The target is an antibiotic biosynthesis monooxygenase from Acidisoma, with the sequence: MIHVVAILTAKIGHRAALLAALNAVIDDVRAEPGCIEYQPVIDLAHSSVKFGADTLVVIEKWQDQAALDAHNQGDALKTFLEAAKHVLAQADVHLMQAPG

The starting binder is a nanobody (VHH) of 124 residues, with the sequence: QVQLVETGGGLVQPGGSLRLSCAASGFLFHLYNMGWARQVPGKGLEWVSYITLFSDTGYQSSVKGRFTISRDNAKSTVYLQMNSLKPEDTAVYYCARVVVTEIPDGVEVDLQYWGQGTQVTVSS

A model of the two together, with the target as the first chain:
Amino acid sequence: MIHVVAILTAKIGHRAALLAALNAVIDDVRAEPGCIEYQPVIDLAHSSVKFGADTLVVIEKWQDQAALDAHNQGDALKTFLEAAKHVLAQADVHLMQAPG
Amino acid sequence: QVQLVETGGGLVQPGGSLRLSCAASGFLFHLYNMGWARQVPGKGLEWVSYITLFSDTGYQSSVKGRFTISRDNAKSTVYLQMNSLKPEDTAVYYCARVVVTEIPDGVEVDLQYWGQGTQVTVSS
């Protein structure tokens, strides 16, 4: 089980367009072999601690490294990146595991 | 773990050229913005150039038109072609993984990780 926190920063004012690009492929990603969870999230409304208005975080679970590797080379991710080219400023991807 | 290994530095005469290379490992290289920074003797670390995950580029004014950044995602490698080198370009050059933030007056480039650096010396 591999947990992923993908922190996606949109260009200023473009988070809604970034989310639309992700939503266009989200069902395809969720159908990929070994995808257990794939959920975009944003700051809780009125939270005092924030990632920020231009940040979209994806909470993911993948069955194993082979499933995650296939996702990272897969067509759904490529389609997302092409659609997001003018609205995505940065990605920061953290691979994580249960503590034990 | 993130590793960035710079090569290609050396001694060159004014007006000469060098090509720096940076081998990256330990992260999904194609998803990250990359850049070069330098440390001139007696000064702090300053960003020189960046290239986004989509290969959009930016340069400090002092190097624009003389330096060219590029990336090869298949090789997880960043390059800096340095032409028309001047003595004031003498520095340790660092490959970096960067955050590029648009601001009203341009961009802000913050270094997340950088390598051990490669010395570039421009002297007669």

The site spans a strand of the target, Ala89 to Val93, and a neighbouring helical surface. In the binder's CDR1, Leu28 packs against target Val93 and Leu31 against target Leu81. Binder Tyr32 lies against target Asp92 and hydrogen-bonds to it and to the Val93 backbone, while binder Asn33 hydrogen-bonds to the backbone of target Ala89. Phe54 in CDR2 rests on target Leu81, Lys85 and Leu88. In CDR3, Arg97 forms a salt bridge with target Asp92, and Val99 meets target Gln90.

All structures and binding outcomes described here are computational predictions rather than measurements. Residues are numbered sequentially along each chain, not by an antibody scheme. Each round modifies the best design so far, called the parent, and is judged against it.

## Round 1: L28P/R97Y

The L28P/R97Y variant shows far poorer predicted binding, and cannot be placed reliably on the target. In the parent, Leu28 covers target Val93 and Arg97 pairs with target Asp92. Proline shortens the side chain and constrains the CDR1 backbone, while tyrosine lacks the charge for a salt bridge. Either change could be responsible, and neither is kept.

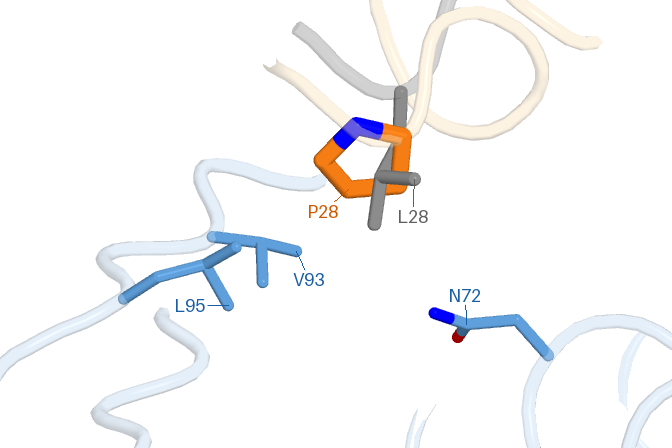
Close-up of L28P, with the old side chain in gray, the new one in orange, and target Asn72, Val93 and Leu95 in blue. Here and below, any dashes link polar atoms that lie close in one sampled model; the text follows the consensus of the predictions, so the two can differ.

## Round 2: L53Q

With L53Q, predicted binding moves sharply downward. Leu53 in CDR2 only grazes target Leu88 and Ala89, yet the glutamine variant has no dependable binding mode. A polar amide may be poorly accommodated beside these nonpolar residues, although such light contact does not explain so large an effect. The parent stands.

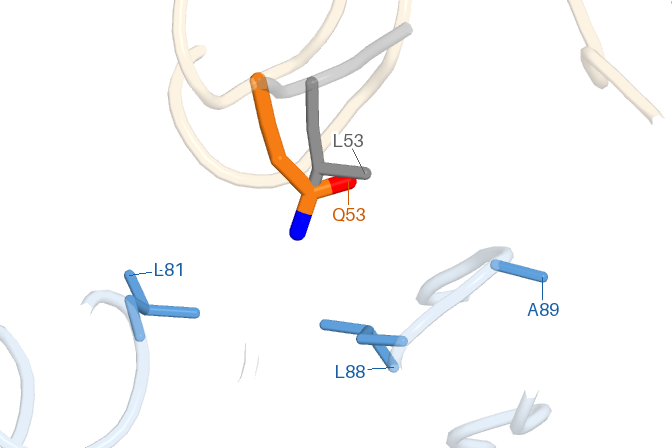
L53Q is shown beside target Leu81, Leu88 and Ala89.

## Round 3: N33F

The binder is changed by N33F, and what follows for modelled binding is severe impairment. The parent's Asn33 hydrogen-bonds to the backbone of target Ala89. Phenylalanine cannot make that bond and needs more room, which may be why no convincing complex emerges. Asparagine is retained.

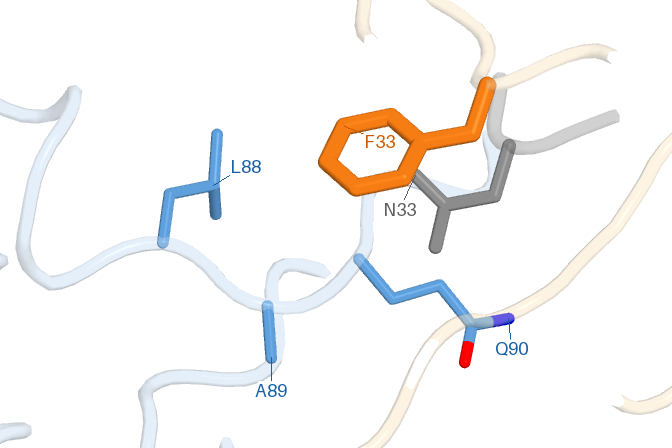
N33F is shown with target Leu88, Ala89 and Gln90.

## Round 4: L31D

Against the target, L31D makes for a much worse predicted binder. Leu31 in CDR1 sits against target Leu81, whereas the aspartate variant finds no well-defined position. The likely cost is that of losing a hydrophobic contact and pressing a carboxylate, which prefers water, against a leucine. The change is discarded.

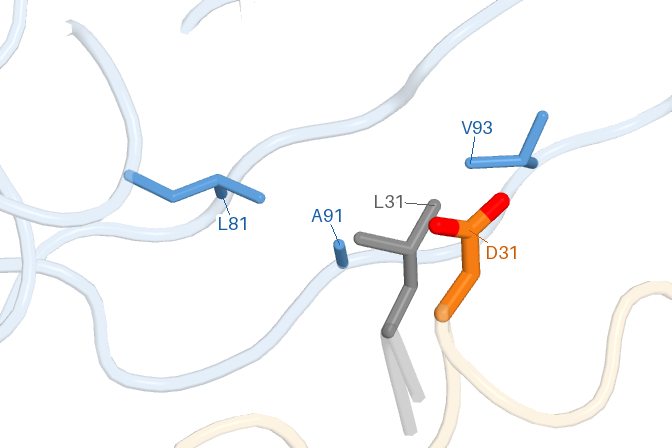
L31D is shown near target Leu81, Ala91 and Val93.

## Round 5: V99T

V99T in the binder is expected to raise affinity for the target. Threonine packs against target Gln90 as valine does, and the adjacent binder Val100 gains a backbone hydrogen bond to the same glutamine. Exchanging a methyl for a hydroxyl preserves the branched shape and may suit this polar neighbour better, letting CDR3 settle against it. The variant becomes the parent.

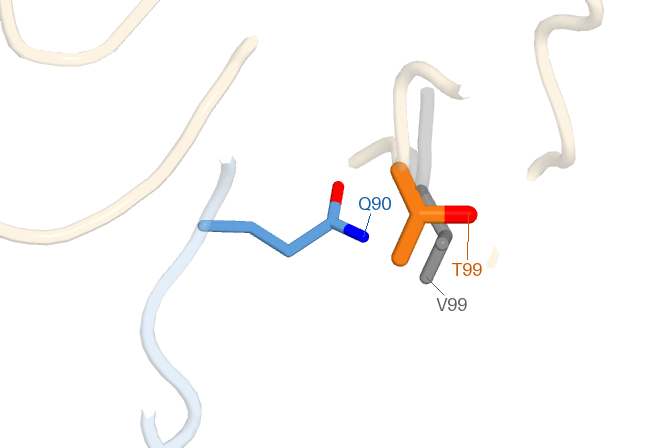
V99T is shown with target Gln90.

## Round 6: V100L

What V100L does, in essence, is leave predicted binding as it was. This CDR3 position bonds to target Gln90 through its backbone, which leucine does too. Elsewhere, binder Glu102 gains packing on target Ile12 and a hydrogen bond to its backbone, while binder Asn33 loses a hydrogen bond that it makes to target Gln90 in the parent. These shifts may offset each other, and the change is not carried forward.

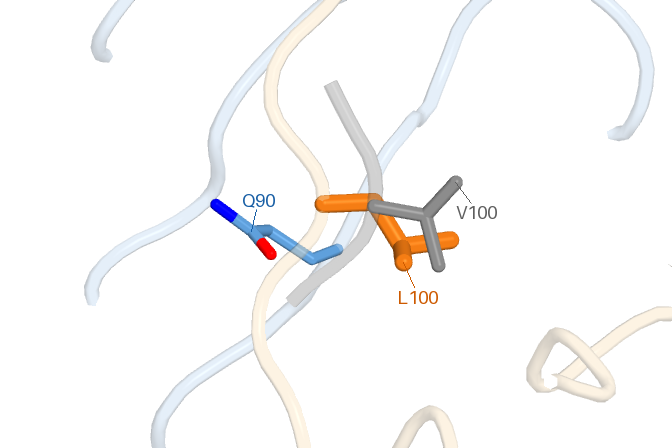
V100L is shown beside target Gln90.

## Round 7: L28I/E102Y

The L28I/E102Y variant shows essentially unchanged computed binding. The parent's Leu28 packs against target Asn72 and Val93, which isoleucine scarcely reaches. In CDR3, Glu102 only brushes target Lys11 and Ile12, whereas tyrosine lies against target Lys11 and Ala89. A loss in one loop may balance a gain in the other, though both could simply be neutral. The parent is retained.

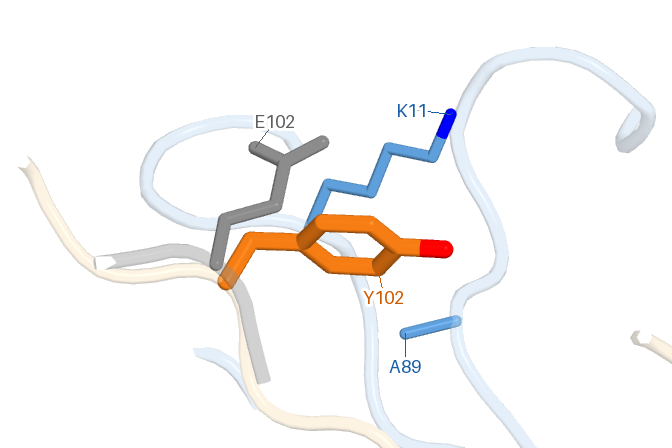
E102Y is shown with target Lys11 and Ala89.

## Round 8: L53I/T99I

For L53I/T99I, the direction of predicted binding is steeply downward. In the parent, Leu53 lightly touches target Leu81, Leu88 and Ala89, and Thr99 packs against target Gln90; the variant's placement is too uncertain to assign contacts. Isoleucine moves the branch point toward the backbone at 53, and replaces the hydroxyl with a larger nonpolar group at 99. Their effects cannot be separated, and both changes are dropped.

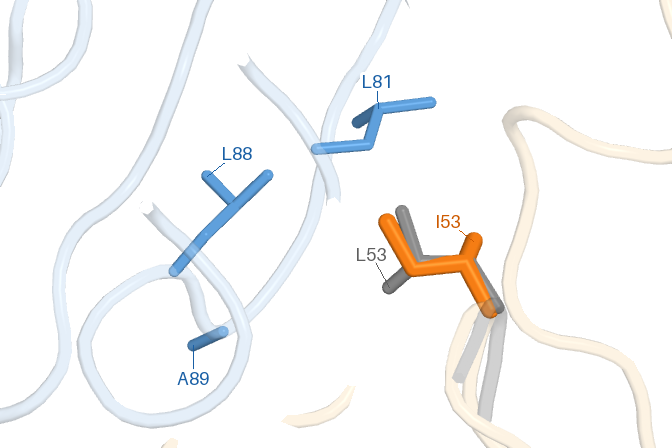
L53I is shown near target Leu81, Leu88 and Ala89.

## Round 9: G58E/V100I

The binder is changed by G58E/V100I, with no net effect on modelled binding. Position 58 in CDR2 makes no lasting contact as either glycine or glutamate, and binder Ile100 keeps the backbone bond to target Gln90. As in round 6, binder Glu102 engages target Ile12 while binder Asn33 loses its bond to target Gln90, suggesting a shared response to a larger residue at 100. Neither change is adopted.

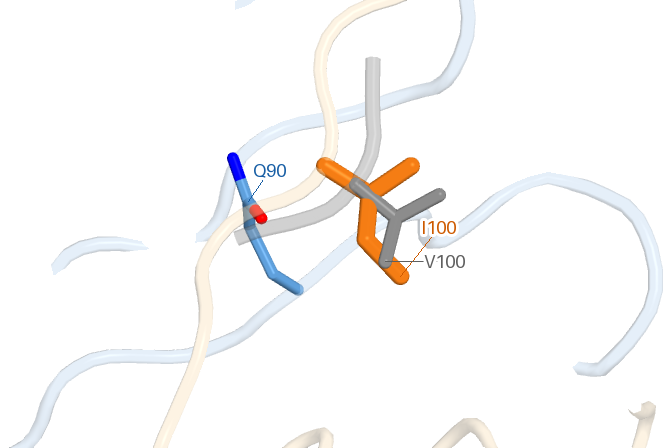
V100I is shown with target Gln90.

## Round 10: P104E

P104E makes for a binder of about the same predicted affinity. Neither proline nor glutamate at this CDR3 position engages the target consistently, which probably explains why losing the ring and adding a charge matter so little. The parent still carries V99T alone.

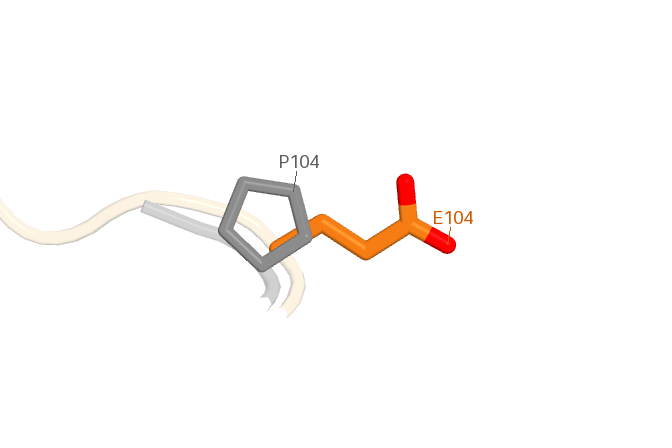
P104E is shown with no target residue close enough to be drawn.

## Round 11: H30F/E102Y

H30F/E102Y is expected to increase affinity for the target. His30 in CDR1 makes only glancing contact with target Asn72 and Leu77, while phenylalanine packs against both, plausibly because a larger, nonpolar ring better covers this helical patch. Binder Tyr102 lies against target Lys11, which glutamate hardly touches. Since E102Y brings no net gain in round 7, Phe30 is a tempting explanation, but L28I confounds that comparison. Both changes pass into the new parent.

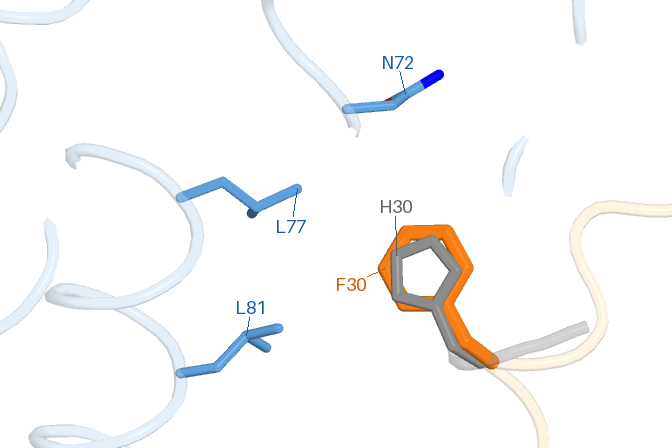
H30F is shown with target Asn72, Leu77 and Leu81.

## Round 12: L53F

What L53F does is greatly reduce predicted binding. The parent's Leu53 skims target Leu81, Leu88 and Ala89, and with phenylalanine the complex is no longer reliably modelled. Glutamine and isoleucine, the latter alongside another change, fare as badly. Hydrophobicity alone therefore seems insufficient, and leucine's particular shape may fit the space or support CDR2. Leucine stays.

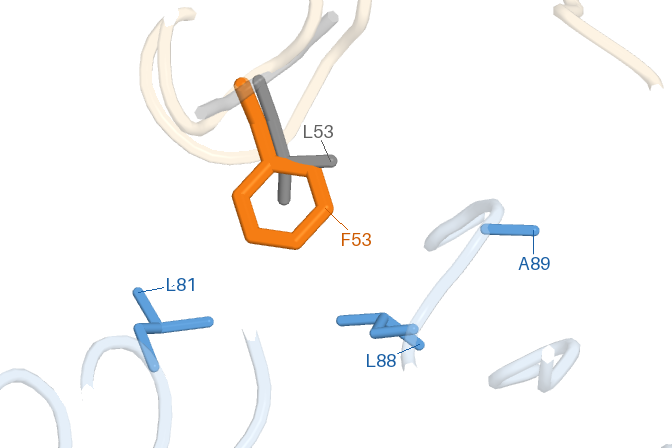
L53F is shown beside target Leu81, Leu88 and Ala89.

## Round 13: N33F

The N33F variant of the current parent shows much poorer predicted binding. This time the ring can be placed, and it packs against target Ala89 where asparagine forms a hydrogen bond to the backbone. Binder Val100 also loses its backbone bond to target Gln90. Packing appears to be no substitute for polar bonding along this strand, and the added bulk may disturb CDR3. The change is again rejected.

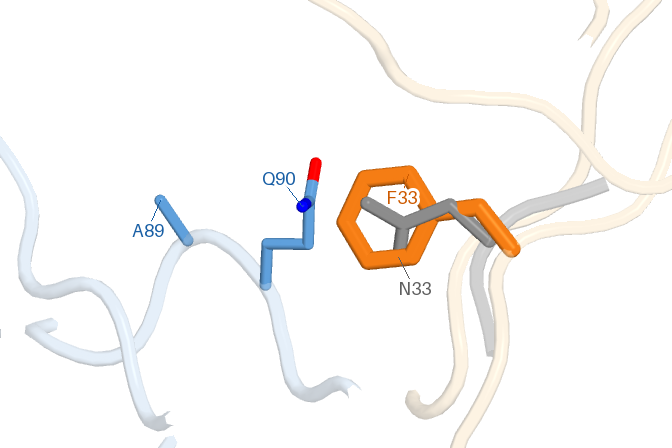
N33F is shown with target Ala89 and Gln90.

## Round 14: F54Q/T99Q

With F54Q/T99Q, computed binding falls a long way, and no credible arrangement on the target is found. Glutamine at binder position 54 removes the ring that covers target Leu81, Lys85 and Leu88. At 99, it puts a longer, flexible side chain where compact threonine meets target Gln90. Either could account for the loss, and the parent is unchanged.

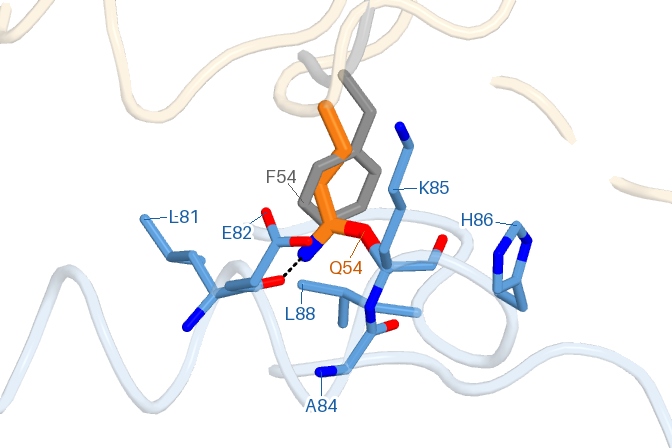
F54Q is shown among target residues including Leu81, Lys85 and Leu88.

## Round 15: V100L

The binder is again changed by V100L, and what follows is a predicted enhancement of binding. Leucine preserves the backbone bond to target Gln90, and binder Tyr102 now also packs against target Ala89. The same change is neutral in round 6, before the binder has Phe30 and Tyr102. Leucine may therefore act indirectly, helping to position a tyrosine that the earlier parent lacks. The change is carried forward.

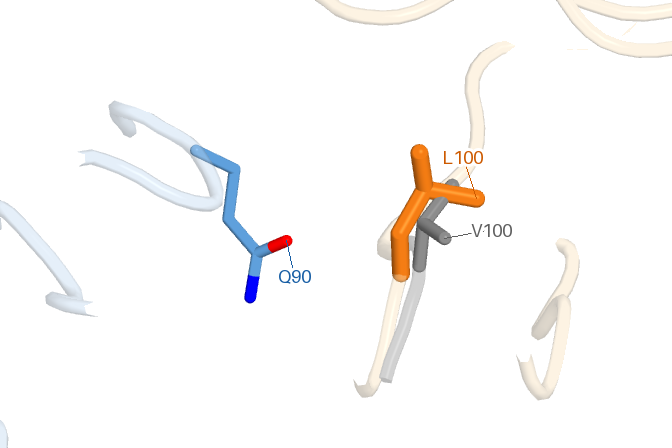
V100L is shown next to target Gln90.

## Round 16: F30D

Against the target, F30D makes for a far worse binder in the prediction. The parent's Phe30 rests on target Asn72 and Leu77, whereas aspartate holds no persistent contact. This single change supports the value of the ring, although it does not distinguish lost packing from the cost of added charge. Phenylalanine is kept.

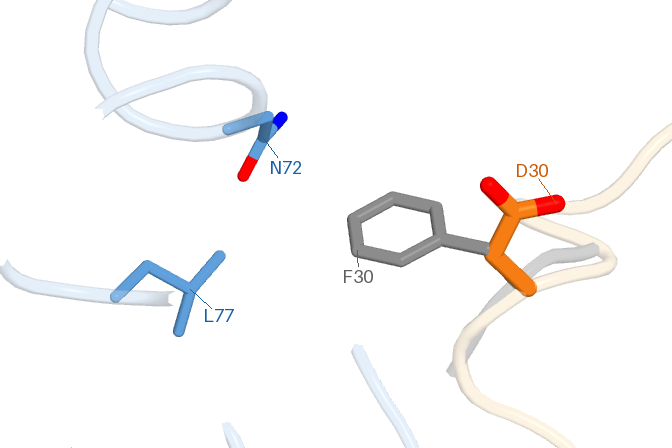
F30D is shown with target Asn72 and Leu77.

## Round 17: Y32Q

Y32Q in the binder is expected to lower affinity substantially. Tyrosine packs against target Asp92 and hydrogen-bonds to it and to the Val93 backbone, while glutamine merely brushes target Ala91. The salt bridge from binder Arg97 to target Asp92 also disappears, as does the backbone bond from binder Leu100 to target Gln90. Tyr32 thus appears to anchor the wider interface along the strand, and it is retained.

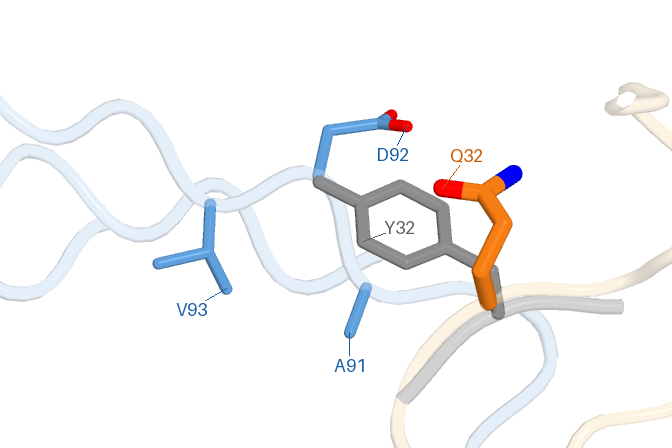
Y32Q is shown with target Ala91, Asp92 and Val93.

## The resulting design

The best design is that of round 15, carrying H30F/V99T/V100L/E102Y. It is predicted to bind far better than the starting nanobody, through a confidently modelled interface.

Its sequence is: QVQLVETGGGLVQPGGSLRLSCAASGFLFFLYNMGWARQVPGKGLEWVSYITLFSDTGYQSSVKGRFTISRDNAKSTVYLQMNSLKPEDTAVYYCARVTLTYIPDGVEVDLQYWGQGTQVTVSS

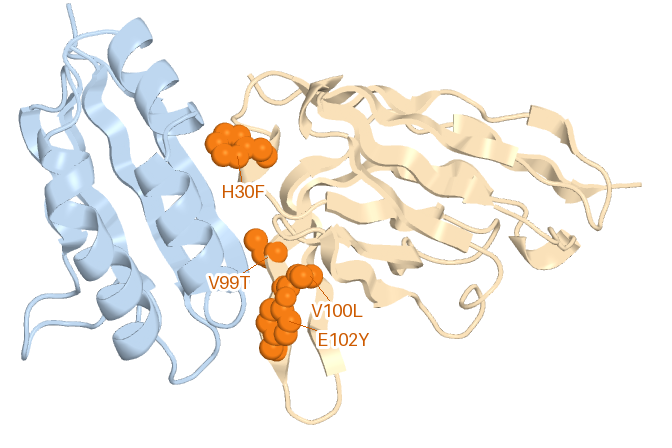
The whole final complex is shown with the target in pale blue, the binder in pale orange, and the side chains that differ from the start as orange spheres.

Along the target strand, the predictions favor closely fitted polar interactions. These call for tyrosine at binder position 32 against target Asp92 and Val93, a small hydrogen-bonding asparagine at 33 for target Ala89, and compact threonine at 99 beside target Gln90, which also bonds to the backbone of binder residue 100. On the helical surface, they favor hydrophobic side chains: binder Phe30 over target Asn72 and Leu77, and binder Leu31 on target Leu81. The binder's Leu28, Phe54 and positively charged Arg97 also appear worth preserving, though each is altered only in a pair. At the edge of the site, binder Leu100 is favored once Phe30 and Tyr102 are present, with the tyrosine reaching target Lys11 and Ala89.

The predictions argue against aspartate at binder positions 30 and 31, glutamine at 32, a bulky ring at 33, and replacing Leu53, however slight its contacts look. Binder positions 58 and 104 make no sustained contact with the target and accept glutamate without predicted benefit.